# Building an antibody against an ImmA/IrrE-family metallopeptidase around an exposed tryptophan

The feature that stands out at this site is a tryptophan on a target helix, a broad greasy surface with an acidic neighbor just before it in the chain. The target is a bacterial ImmA/IrrE family metallo-endopeptidase, and the binder is an antibody Fv. Nothing here is measured at the bench: the structures are computed, and each effect is judged by how confident a prediction model is in the interface.

Target: MDPVQVAADWGLKVAVEEFGDAARAVAAEYDPRLKTIRVNARVLGDRCDAAGTLAACVAHELYHHLEHIGCVRSRPGGRQREALADAYARRYFDLAVDPAQVRRTLER

Starting binder: VH: EVKLVESGGGLGQPGGSLRLSCATSGFKFGQRKLNWARQPPGKALEWLGFINIKFVAYTTEYSASVKGRFTISRDNSQGILYLQMNTLRAEDSATYYCARFQKDYDAYWGQGTSVTVSS VL: DVLMTQTPLSLPVSLGDQASISCRFSQSSLSSDDSDSLEWYLQKSGQSPKLLIYKVSDRASGVPDRFSGSGSGTDFTLKISRVEAEDLGVYYCFQYSDDPDTFGGGTKLEIK

Predicted structure:
Amino acid sequence: MDPVQVAADWGLKVAVEEFGDAARAVAAEYDPRLKTIRVNARVLGDRCDAAGTLAACVAHELYHHLEHIGCVRSRPGGRQREALADAYARRYFDLAVDPAQVRRTLER
Amino acid sequence: EVKLVESGGGLGQPGGSLRLSCATSGFKFGQRKLNWARQPPGKALEWLGFINIKFVAYTTEYSASVKGRFTISRDNSQGILYLQMNTLRAEDSATYYCARFQKDYDAYWGQGTSVTVSS
Amino acid sequence: DVLMTQTPLSLPVSLGDQASISCRFSQSSLSSDDSDSLEWYLQKSGQSPKLLIYKVSDRASGVPDRFSGSGSGTDFTLKISRVEAEDLGVYYCFQYSDDPDTFGGGTKLEIK
């Protein structure tokens, strides 16, 4: 399954945007008001698998949509919540790029 | 317009079975977690359980009062939610509702279907 | 094992009065994020429940501003600033939590 196609099927827009310097380590975000998944253009820039990286980021943010619509329970404490989103993405999509690795790359 | 319509209620026998249906329209059925609740005559609402979506492995949860006796299922192609009620008891007599609960400020309930389990 | 207690069970009022309905958990909050899932419903005689308040304090679509919700931790309150005839019925708190979802026992708002 293609996470970008799943997002479209759920009525979510996927946008690639510049996030700015204050958010340079942020790979993607989910905006429930605008029904949009935004992916930081920085994660896609010089990567040789930009499509796979985009898919990994979108799959991760689909978990936050599931939290928003009440299909999964929101957990406090950002690191555990993000680990659950990565685990979800790996379980339900056949990803070429590990979403956790995308975030680790940006942290450096 | 979101609509949920229950059917299949009626008279049941203790130890017997009934199957309730909830026909839906006006939303993407396969993308929403769905719930059953009931209300015995003159008593409080009771949540019974939910069935989740494909993308969370169709997980189910049940209240202790019905766990092991009732089974929630869904037919995503027809947009129908089911409640299979086995091992019926007199205390299962109630109006049964299907509902879509939601954190985004809208909740939708059906009109209810009445079940009476004779003693 | 979390019990949800709703008080009072019956609240007789005159039209125009302020009304206050309480919902309490038997334990401290299971987590601070679980307060996001606290809702209030009104059920009028012969009708299915209607959502009034979600996320503790946010009014559902079409709900008048005389309804307000508040609370945190184990204690939550629904207030009606000026009761009107259309507000009569049974009010329920409802929560999604770490435990199975549950409704409170209900509060009947009725005319004195």

Numbering simply runs along each chain as shown, so it won't match Kabat or similar schemes.

The tryptophan is W10, and its neighbor is D9. Around them sit V6, L66, Y88 and Y92, and a loop from G70 to P76 runs alongside, carrying R73. In the starting model, VH does most of the work. K28 and Q31 (CDR-H1) hydrogen-bond to the backbone of D9, K33 (CDR-H1) to the backbone of G70, and N52 (CDR-H2) to the backbone of C71. F55 (CDR-H2) lies against M1, V6 and W10. VL sits at the edge, near R73 and P76.

Each candidate below is compared with the parent sequence, meaning the best design so far.

## VH K33→M + VH F55→L

With K33→M and F55→L in place, binding to the target is predicted to be far weaker than for the parent sequence, which stays. K33 hydrogen-bonds to the backbone of G70 and rests on C71, while F55 covers M1, V6 and W10. The candidate's pose is too uncertain to read new contacts. One likely factor is that methionine can't replace lysine's hydrogen bond, but the pair isn't separated here.

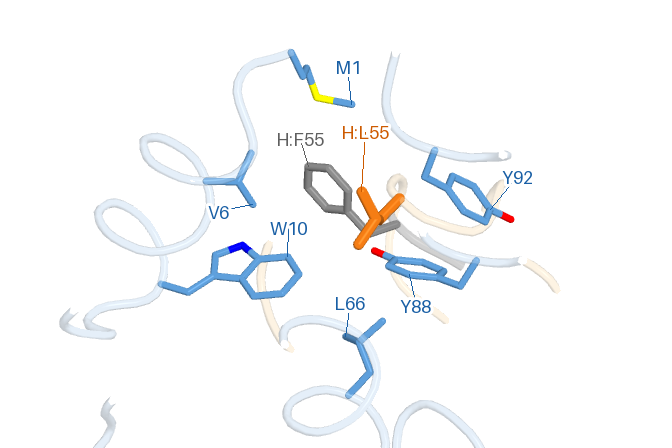
Close-up of VH F55→L laid onto the earlier design's pose, with the old side chain in gray, the new one in orange, and target residues M1, V6, W10, L66, Y88 and Y92 in blue. Each close-up shows one of several predicted models, with close polar atoms joined by dashes; the text goes by what most predictions agree on, which may be fewer bonds.

## VH N52→V + VH F55→L + VL S31→V

With N52→V, F55→L and VL S31→V, the predicted affinity of the binder for the target falls a long way, so the parent sequence is kept. N52 hydrogen-bonds to the backbone of C71 and also lies against that residue; VL S31 (CDR-L1) only grazes P76. The model finds no reliable placement for the new side chains. Valine has no polar group to replace asparagine's, which may be part of the problem.

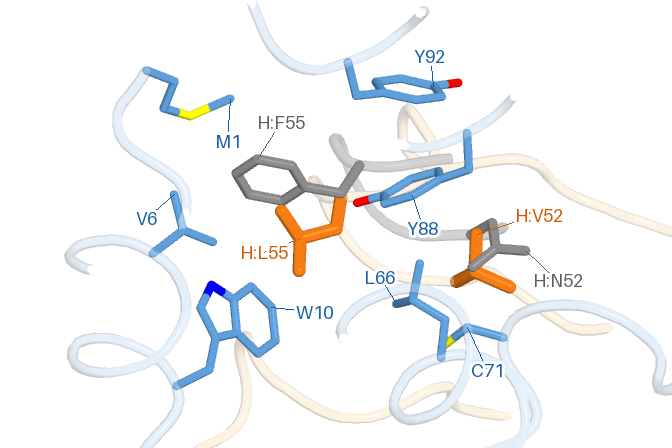
Close-up of VH F55→L and N52→V near target residues M1, V6, W10, L66, C71, Y88 and Y92.

## VH K28→N + VH F55→I

Carrying K28→N and F55→I, the binder is predicted to bind worse than the parent sequence, which remains the base. This time the pose is readable. K28's hydrogen bond to the backbone of D9 disappears, and N28 has no lasting contact with the target. I55 touches W10, L66, Y88 and F93 but gives up M1 and V6. Asparagine is shorter than lysine and uncharged, which plausibly costs it the link to D9.

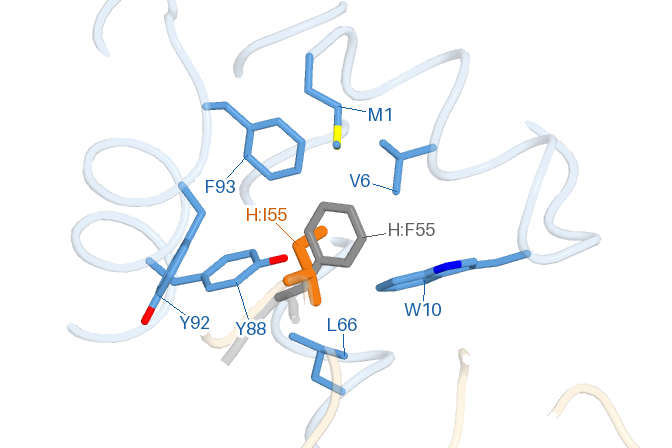
Close-up of VH F55→I with target residues M1, V6, W10, L66, Y88, Y92 and F93.

## VH Q31→K + VH F55→L

With Q31→K and F55→L in place, predicted binding is about the same as for the parent sequence, and the pair isn't carried forward. K31 keeps both of Q31's interactions, the hydrogen bond to the backbone of D9 and the packing on W10. L55 swaps M1 for L66 and holds its own backbone hydrogen bond to Y88. I53 gains W10 and A57 gains Y92, while K28 loses D9. Leucine is greasy enough for this pocket, so F55→L doesn't look harmful in itself.

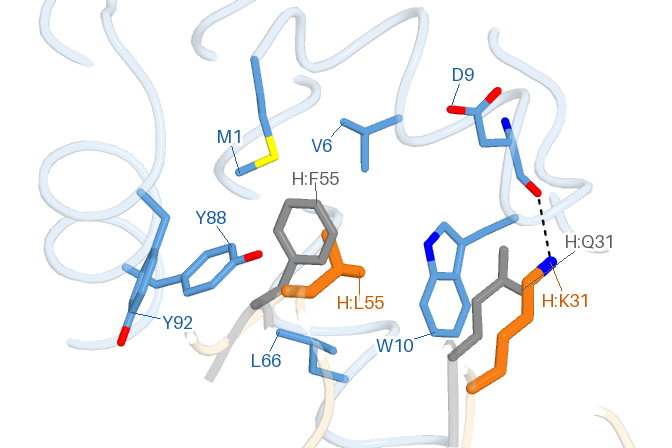
Close-up of VH F55→L and Q31→K with target residues M1, V6, D9, W10, L66, Y88 and Y92.

## VH K28→R + VH I53→V

With K28→R and I53→V, the modelled affinity falls, and the parent sequence stands. K28 hydrogen-bonds to the backbone of D9, and I53 (CDR-H2) rests on C71. Both replacements are conservative: one keeps the positive charge, the other trims a little greasy bulk. The new pose can't be trusted in detail, and the contacts don't explain the drop.

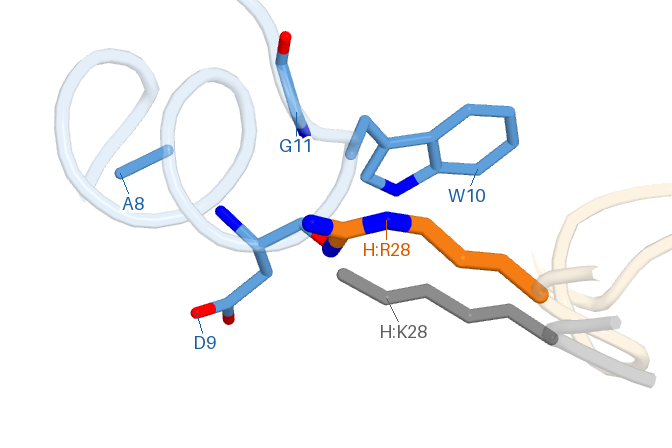
Close-up of VH K28→R near target residues A8, D9, W10 and G11.

## VL S97→F + VL D98→S

Carrying S97→F and D98→S, the binder is predicted to bind like the parent sequence, which is retained. Both positions are in CDR-L3, at the rim of the interface, where they make only passing contact with R73 before and after. With so little contact at stake, a flat result is unsurprising, even though an acid near an arginine has been removed.

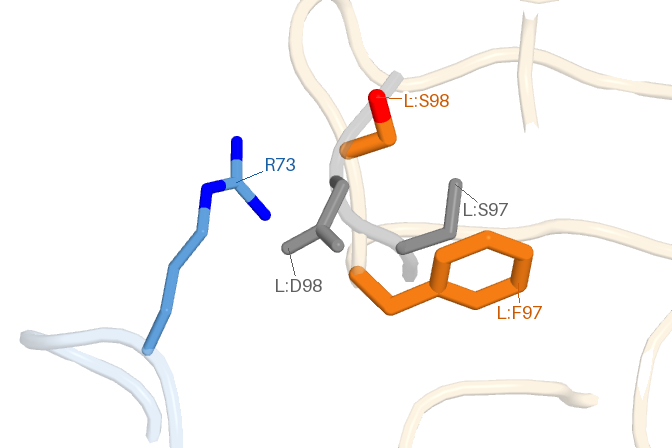
Close-up of VL D98→S and S97→F beside target residue R73.

## VH Q31→R + VH F55→R

With Q31→R and F55→R in place, predicted binding is far weaker than for the parent sequence, and neither mutation is kept. Q31 bonds to the backbone of D9 and packs on W10; F55 sits among M1, V6 and W10. No dependable pose comes back. The likelier culprit is R55, since a charged group is costly to bury against greasy residues, but the two arginines were only tried together.

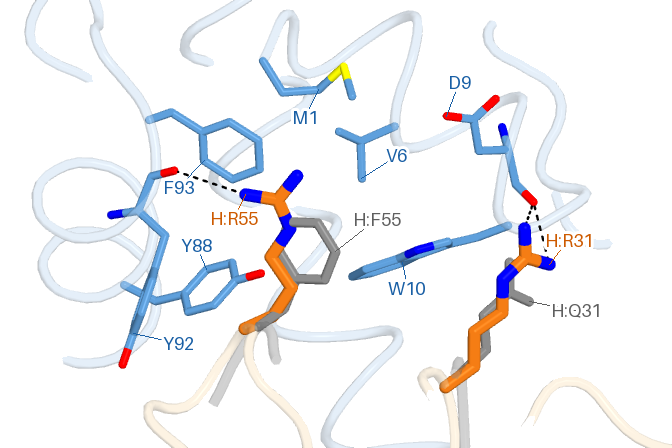
Close-up of VH F55→R and Q31→R with target residues M1, V6, D9, W10, Y88, Y92 and F93.

## VH N52→Y + VH Q102→K + VL S97→E

With N52→Y, Q102→K and VL S97→E, the predicted affinity drops sharply, and the parent sequence holds. N52 bonds to the backbone of C71, Q102 (CDR-H3) lies on I69, and VL S97 skims R73. The candidate's interface is unresolved. Losing asparagine's small amide would fit both this result and the earlier N52→V candidate, though neither tests position 52 alone.

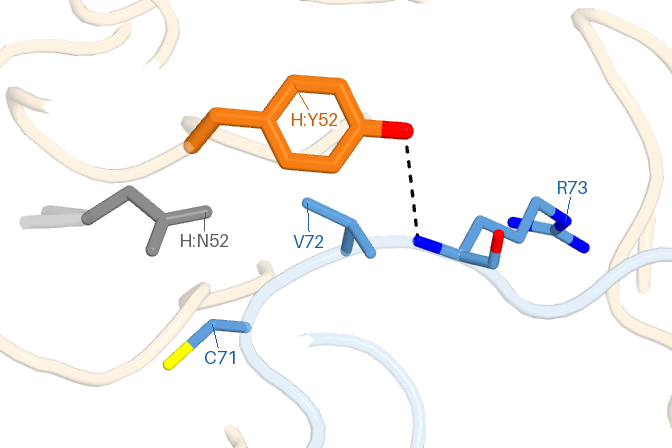
Close-up of VH N52→Y near target residues C71, V72 and R73.

## VH F55→L + VH V56→L

Carrying F55→L and V56→L, the binder is expected to bind about as well as the parent sequence, which stays in place. V56 (CDR-H2) touches only V72, whereas L56 spreads over L66, C71, V72 and Y88. L55 keeps M1, V6 and W10 but loses its backbone hydrogen bond to Y88. Elsewhere I53 gains W10 and A57 gains Y92, while K28 lets go of D9 and N52 no longer packs on C71. Extra greasy contact may simply be offset by these losses.

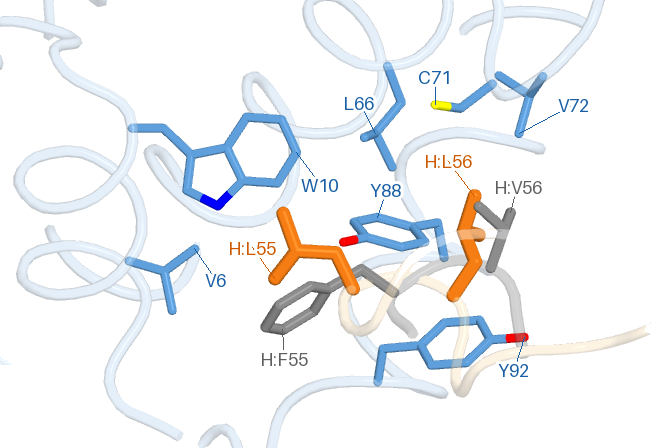
Close-up of VH F55→L and V56→L with target residues V6, W10, L66, C71, V72, Y88 and Y92.

## VH R32→V + VH F55→L + VH A57→F

With R32→V, F55→L and A57→F in place, binding to the target is predicted to be far stronger than for the parent sequence, and all three mutations are carried forward. R32 (CDR-H1) only brushes I69, and V32 has no steady contact. L55 reaches V6, W10, L66 and Y92 and keeps its backbone bond to Y88. A57 (CDR-H2) barely meets Y92, while F57 packs on Y88, R91 and Y92. A large aromatic ring suits that tyrosine-rich patch, a plausible contributor, but the three changes aren't separated.

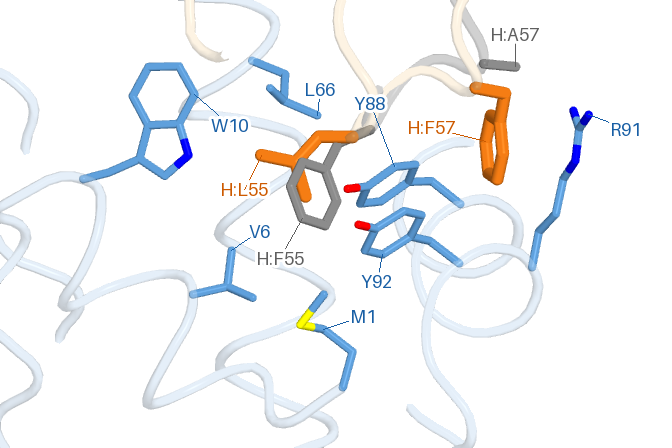
Close-up of VH F55→L and A57→F with target residues M1, V6, W10, L66, Y88, R91 and Y92.

## VH Q31→E + VL D99→Y

With Q31→E and VL D99→Y, the computed affinity falls steeply, so the new parent sequence is unchanged. E31 still packs on W10 but loses the hydrogen bond to the backbone of D9. VL D99 (CDR-L3) gives up a faint contact with R73, and F57 comes away from Y88. Glutamate's negative charge beside acidic D9 is a reasonable suspect.

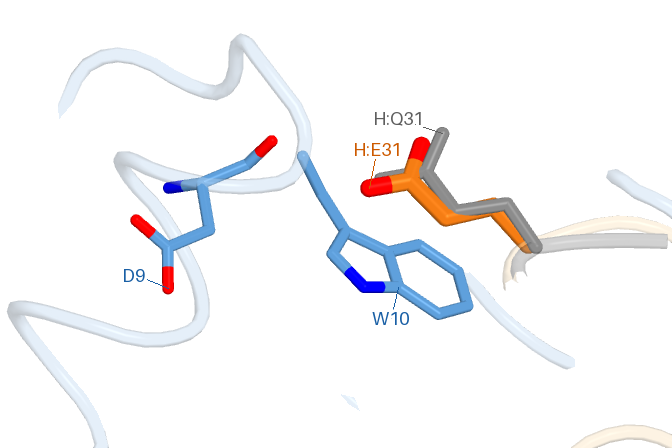
Close-up of VH Q31→E near target residues D9 and W10.

## VH K33→T + VL S97→Y

Carrying K33→T and VL S97→Y, the binder is predicted to bind far worse than the parent sequence, and both mutations are dropped. K33 hydrogen-bonds to the backbone of G70, and VL S97 just grazes R73. The model can't place either replacement with confidence. Threonine is polar but much shorter than lysine, so it probably can't reach as far.

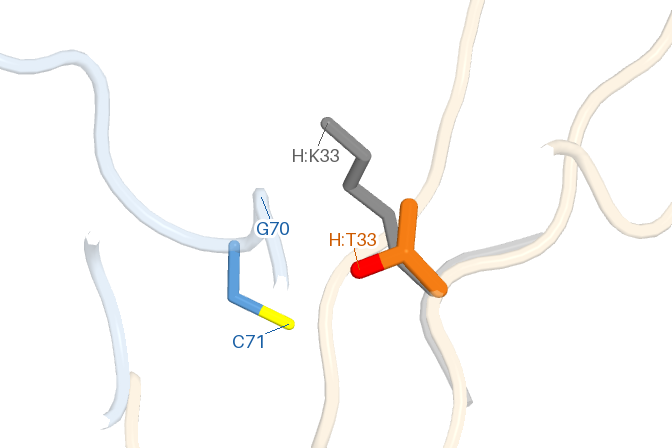
Close-up of VH K33→T laid onto the earlier design's pose, with target residues G70 and C71.

## VH Q31→V + VH L55→W + VH K103→E

With Q31→V, L55→W and K103→E in place, predicted binding is much weaker than for the parent sequence, which survives. V31 packs on W10 but has no hydrogen bond to D9. W55 holds V6, W10 and Y92, adding a hydrogen bond to Y92, but leaves L66. E103 (CDR-H3) loses K103's packing on G70. Y105 picks up the target's R33 and N52 packs on C71, while I53 loses W10 and F57 loses Y88. Valine's inability to hydrogen-bond may matter, but the three effects are tangled together.

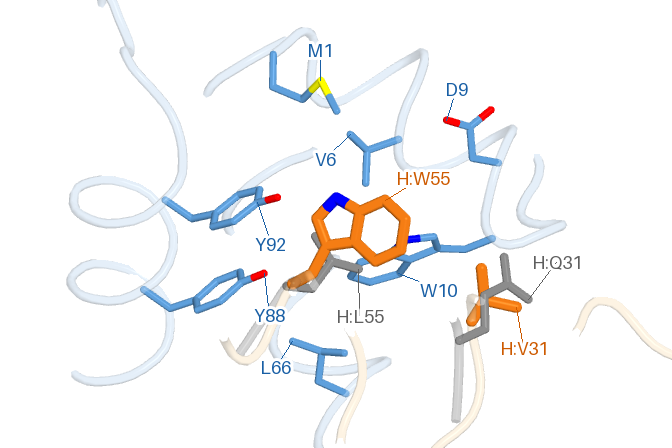
Close-up of VH L55→W and Q31→V with target residues M1, V6, D9, W10, L66, Y88 and Y92.

## VH V56→W + VH F57→V + VL S31→I

With V56→W, F57→V and VL S31→I, the predicted affinity falls heavily, and the parent sequence is kept. V56 nestles against L66, C71 and V72, F57 covers Y88, R91 and Y92, and VL S31 scarcely meets P76. No trustworthy pose emerges. Valine at 57 removes the aromatic ring from the tyrosine patch, a plausible cost, though W56's bulk could also be to blame.

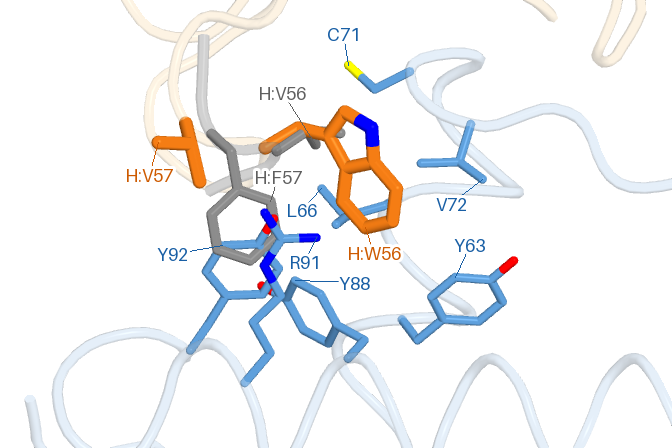
Close-up of VH V56→W and F57→V with target residues Y63, L66, C71, V72, Y88, R91 and Y92.

## VH F57→W + VL D33→Q

Carrying F57→W and VL D33→Q, the binder is predicted to bind better than the parent sequence, and both mutations are carried forward. W57 packs on the same three residues as F57: Y88, R91 and Y92. VL position 33 (CDR-L1) has no steady target contact before or after. Tryptophan's larger aromatic surface is the simplest explanation, but the contact list alone doesn't prove it.

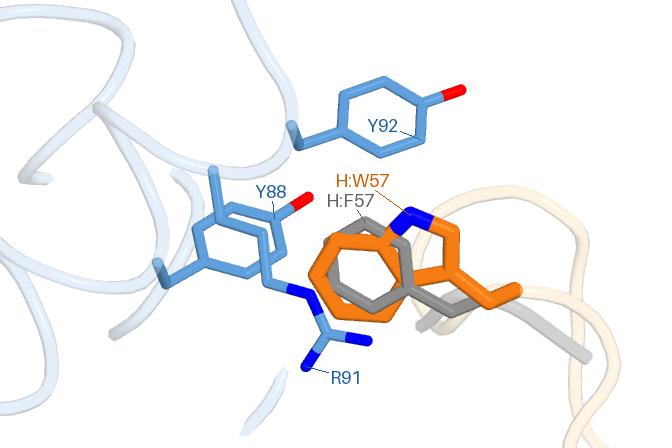
Close-up of VH F57→W with target residues Y88, R91 and Y92.

## VH K33→L + VH K54→R + VH L55→A

With K33→L, K54→R and L55→A in place, binding is predicted to be far weaker than for the parent sequence, which stays. K33 bonds to the backbone of G70 and packs on C71, L55 fills the space among V6, W10, L66 and Y92, and K54 (CDR-H2) lightly touches M1 and Y92. The new interface isn't resolved. Leucine can't make lysine's hydrogen bond and alanine is small for the pocket; either could hurt.

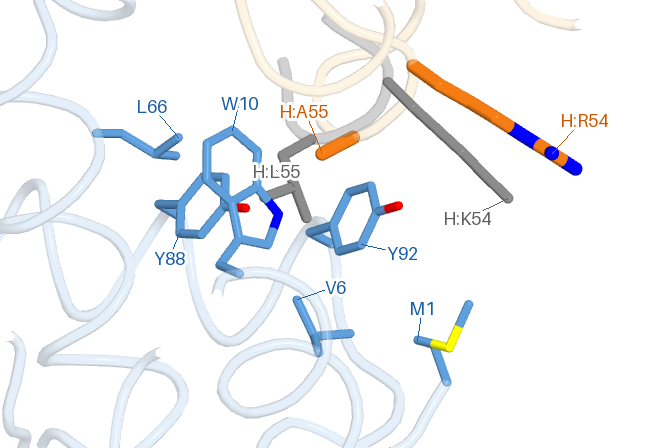
Close-up of VH L55→A and K54→R laid onto the earlier design's pose, with target residues M1, V6, W10, L66, Y88 and Y92.

## VH L55→M + VH D104→A

With L55→M and D104→A, the predicted affinity rises, and both mutations join the parent sequence. M55 keeps every contact of L55, including the backbone hydrogen bond to Y88. D104 (CDR-H3) hydrogen-bonds to H68; A104 gives that up but packs on H68 and I69. K28 regains the backbone of D9, Q102 meets I69 and K103 meets G70, while V56 loses L66. Small, greasy alanine may suit I69 better than a charged aspartate, but the credit can't be divided.

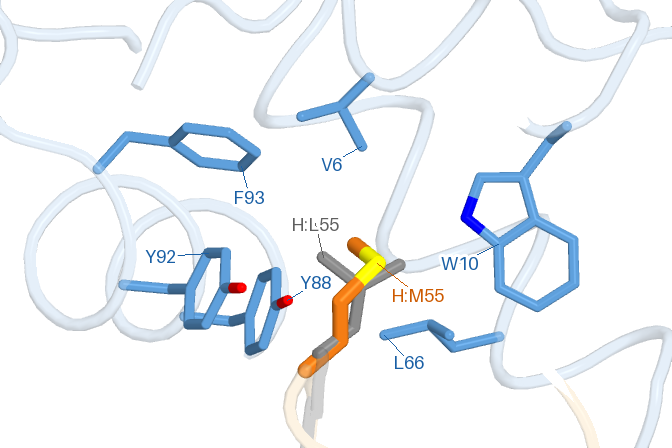
Close-up of VH L55→M with target residues V6, W10, L66, Y88, Y92 and F93.

## VH V56→N + VL S32→E

Carrying V56→N and VL S32→E, the binder is predicted to bind far worse than the parent sequence, which is unchanged. V56 packs on V72, and VL S32 (CDR-L1) has no steady contact. The replacements can't be placed reliably. Polar asparagine is a poor match for a greasy valine neighbor, though VL S32→E may contribute.

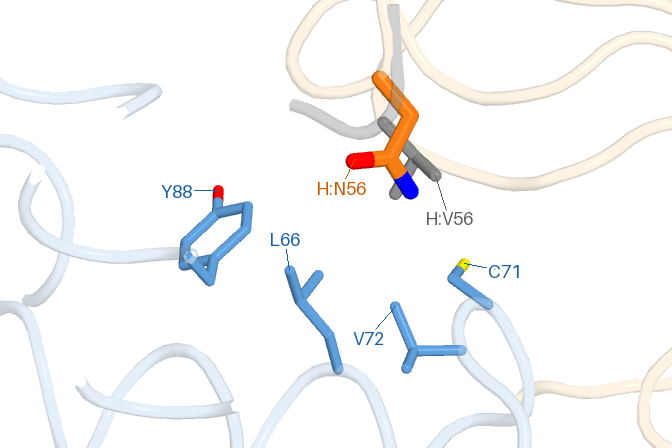
Close-up of VH V56→N laid onto the earlier design's pose, with target residues L66, C71, V72 and Y88.

## The best design overall

The strongest prediction belongs to the parent sequence as it now stands, with VH R32→V, F55→M, A57→W and D104→A plus VL D33→Q. It is predicted to be far better than the starting binder.

Final binder: VH: EVKLVESGGGLGQPGGSLRLSCATSGFKFGQVKLNWARQPPGKALEWLGFINIKMVWYTTEYSASVKGRFTISRDNSQGILYLQMNTLRAEDSATYYCARFQKAYDAYWGQGTSVTVSS VL: DVLMTQTPLSLPVSLGDQASISCRFSQSSLSSQDSDSLEWYLQKSGQSPKLLIYKVSDRASGVPDRFSGSGSGTDFTLKISRVEAEDLGVYYCFQYSDDPDTFGGGTKLEIK

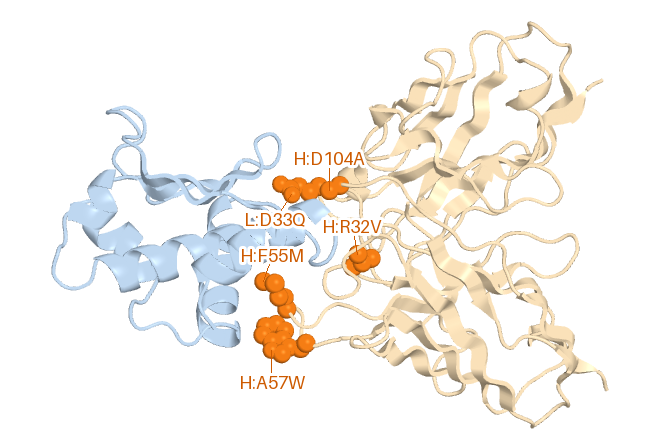
The whole final complex, with the target in pale blue, the binder in pale orange, and side chains that differ from the start shown as orange spheres.

## What this target wants from a binder

The predictions favor a VH-led interface with greasy side chains in CDR-H2 and polar ones reaching the target's backbone. At VH 55, among V6, W10, L66 and Y92, leucine is tolerated and methionine sits in the best design. Arginine, alanine, tryptophan and isoleucine appear only in losing combinations. At VH 57, a large aromatic suits Y88, R91 and Y92: both phenylalanine and tryptophan arrive with gains, while valine arrives with a loss. At VH 56, keep a modest greasy residue; leucine is neutral in combination, and tryptophan and asparagine both accompany large drops.

Lysine at VH 33 looks worth protecting, since methionine, threonine and leucine each coincide with a collapse. The same caution covers N52, and K28 beside D9. At VH 31, glutamine or lysine can bond to the backbone of D9, while glutamate and valine lose that bond in losing candidates. In CDR-H3, alanine at 104 fits beside H68 and I69.

VL matters mostly around R73. In the final model, VL D101 and VH E61 form salt bridges with it, and VL Y96 and S97 offer it backbone hydrogen bonds, so retaining those acids is sensible. Most of these mutations were tested in groups, so single changes at VH 33, 55 and 57 would be the most informative next check.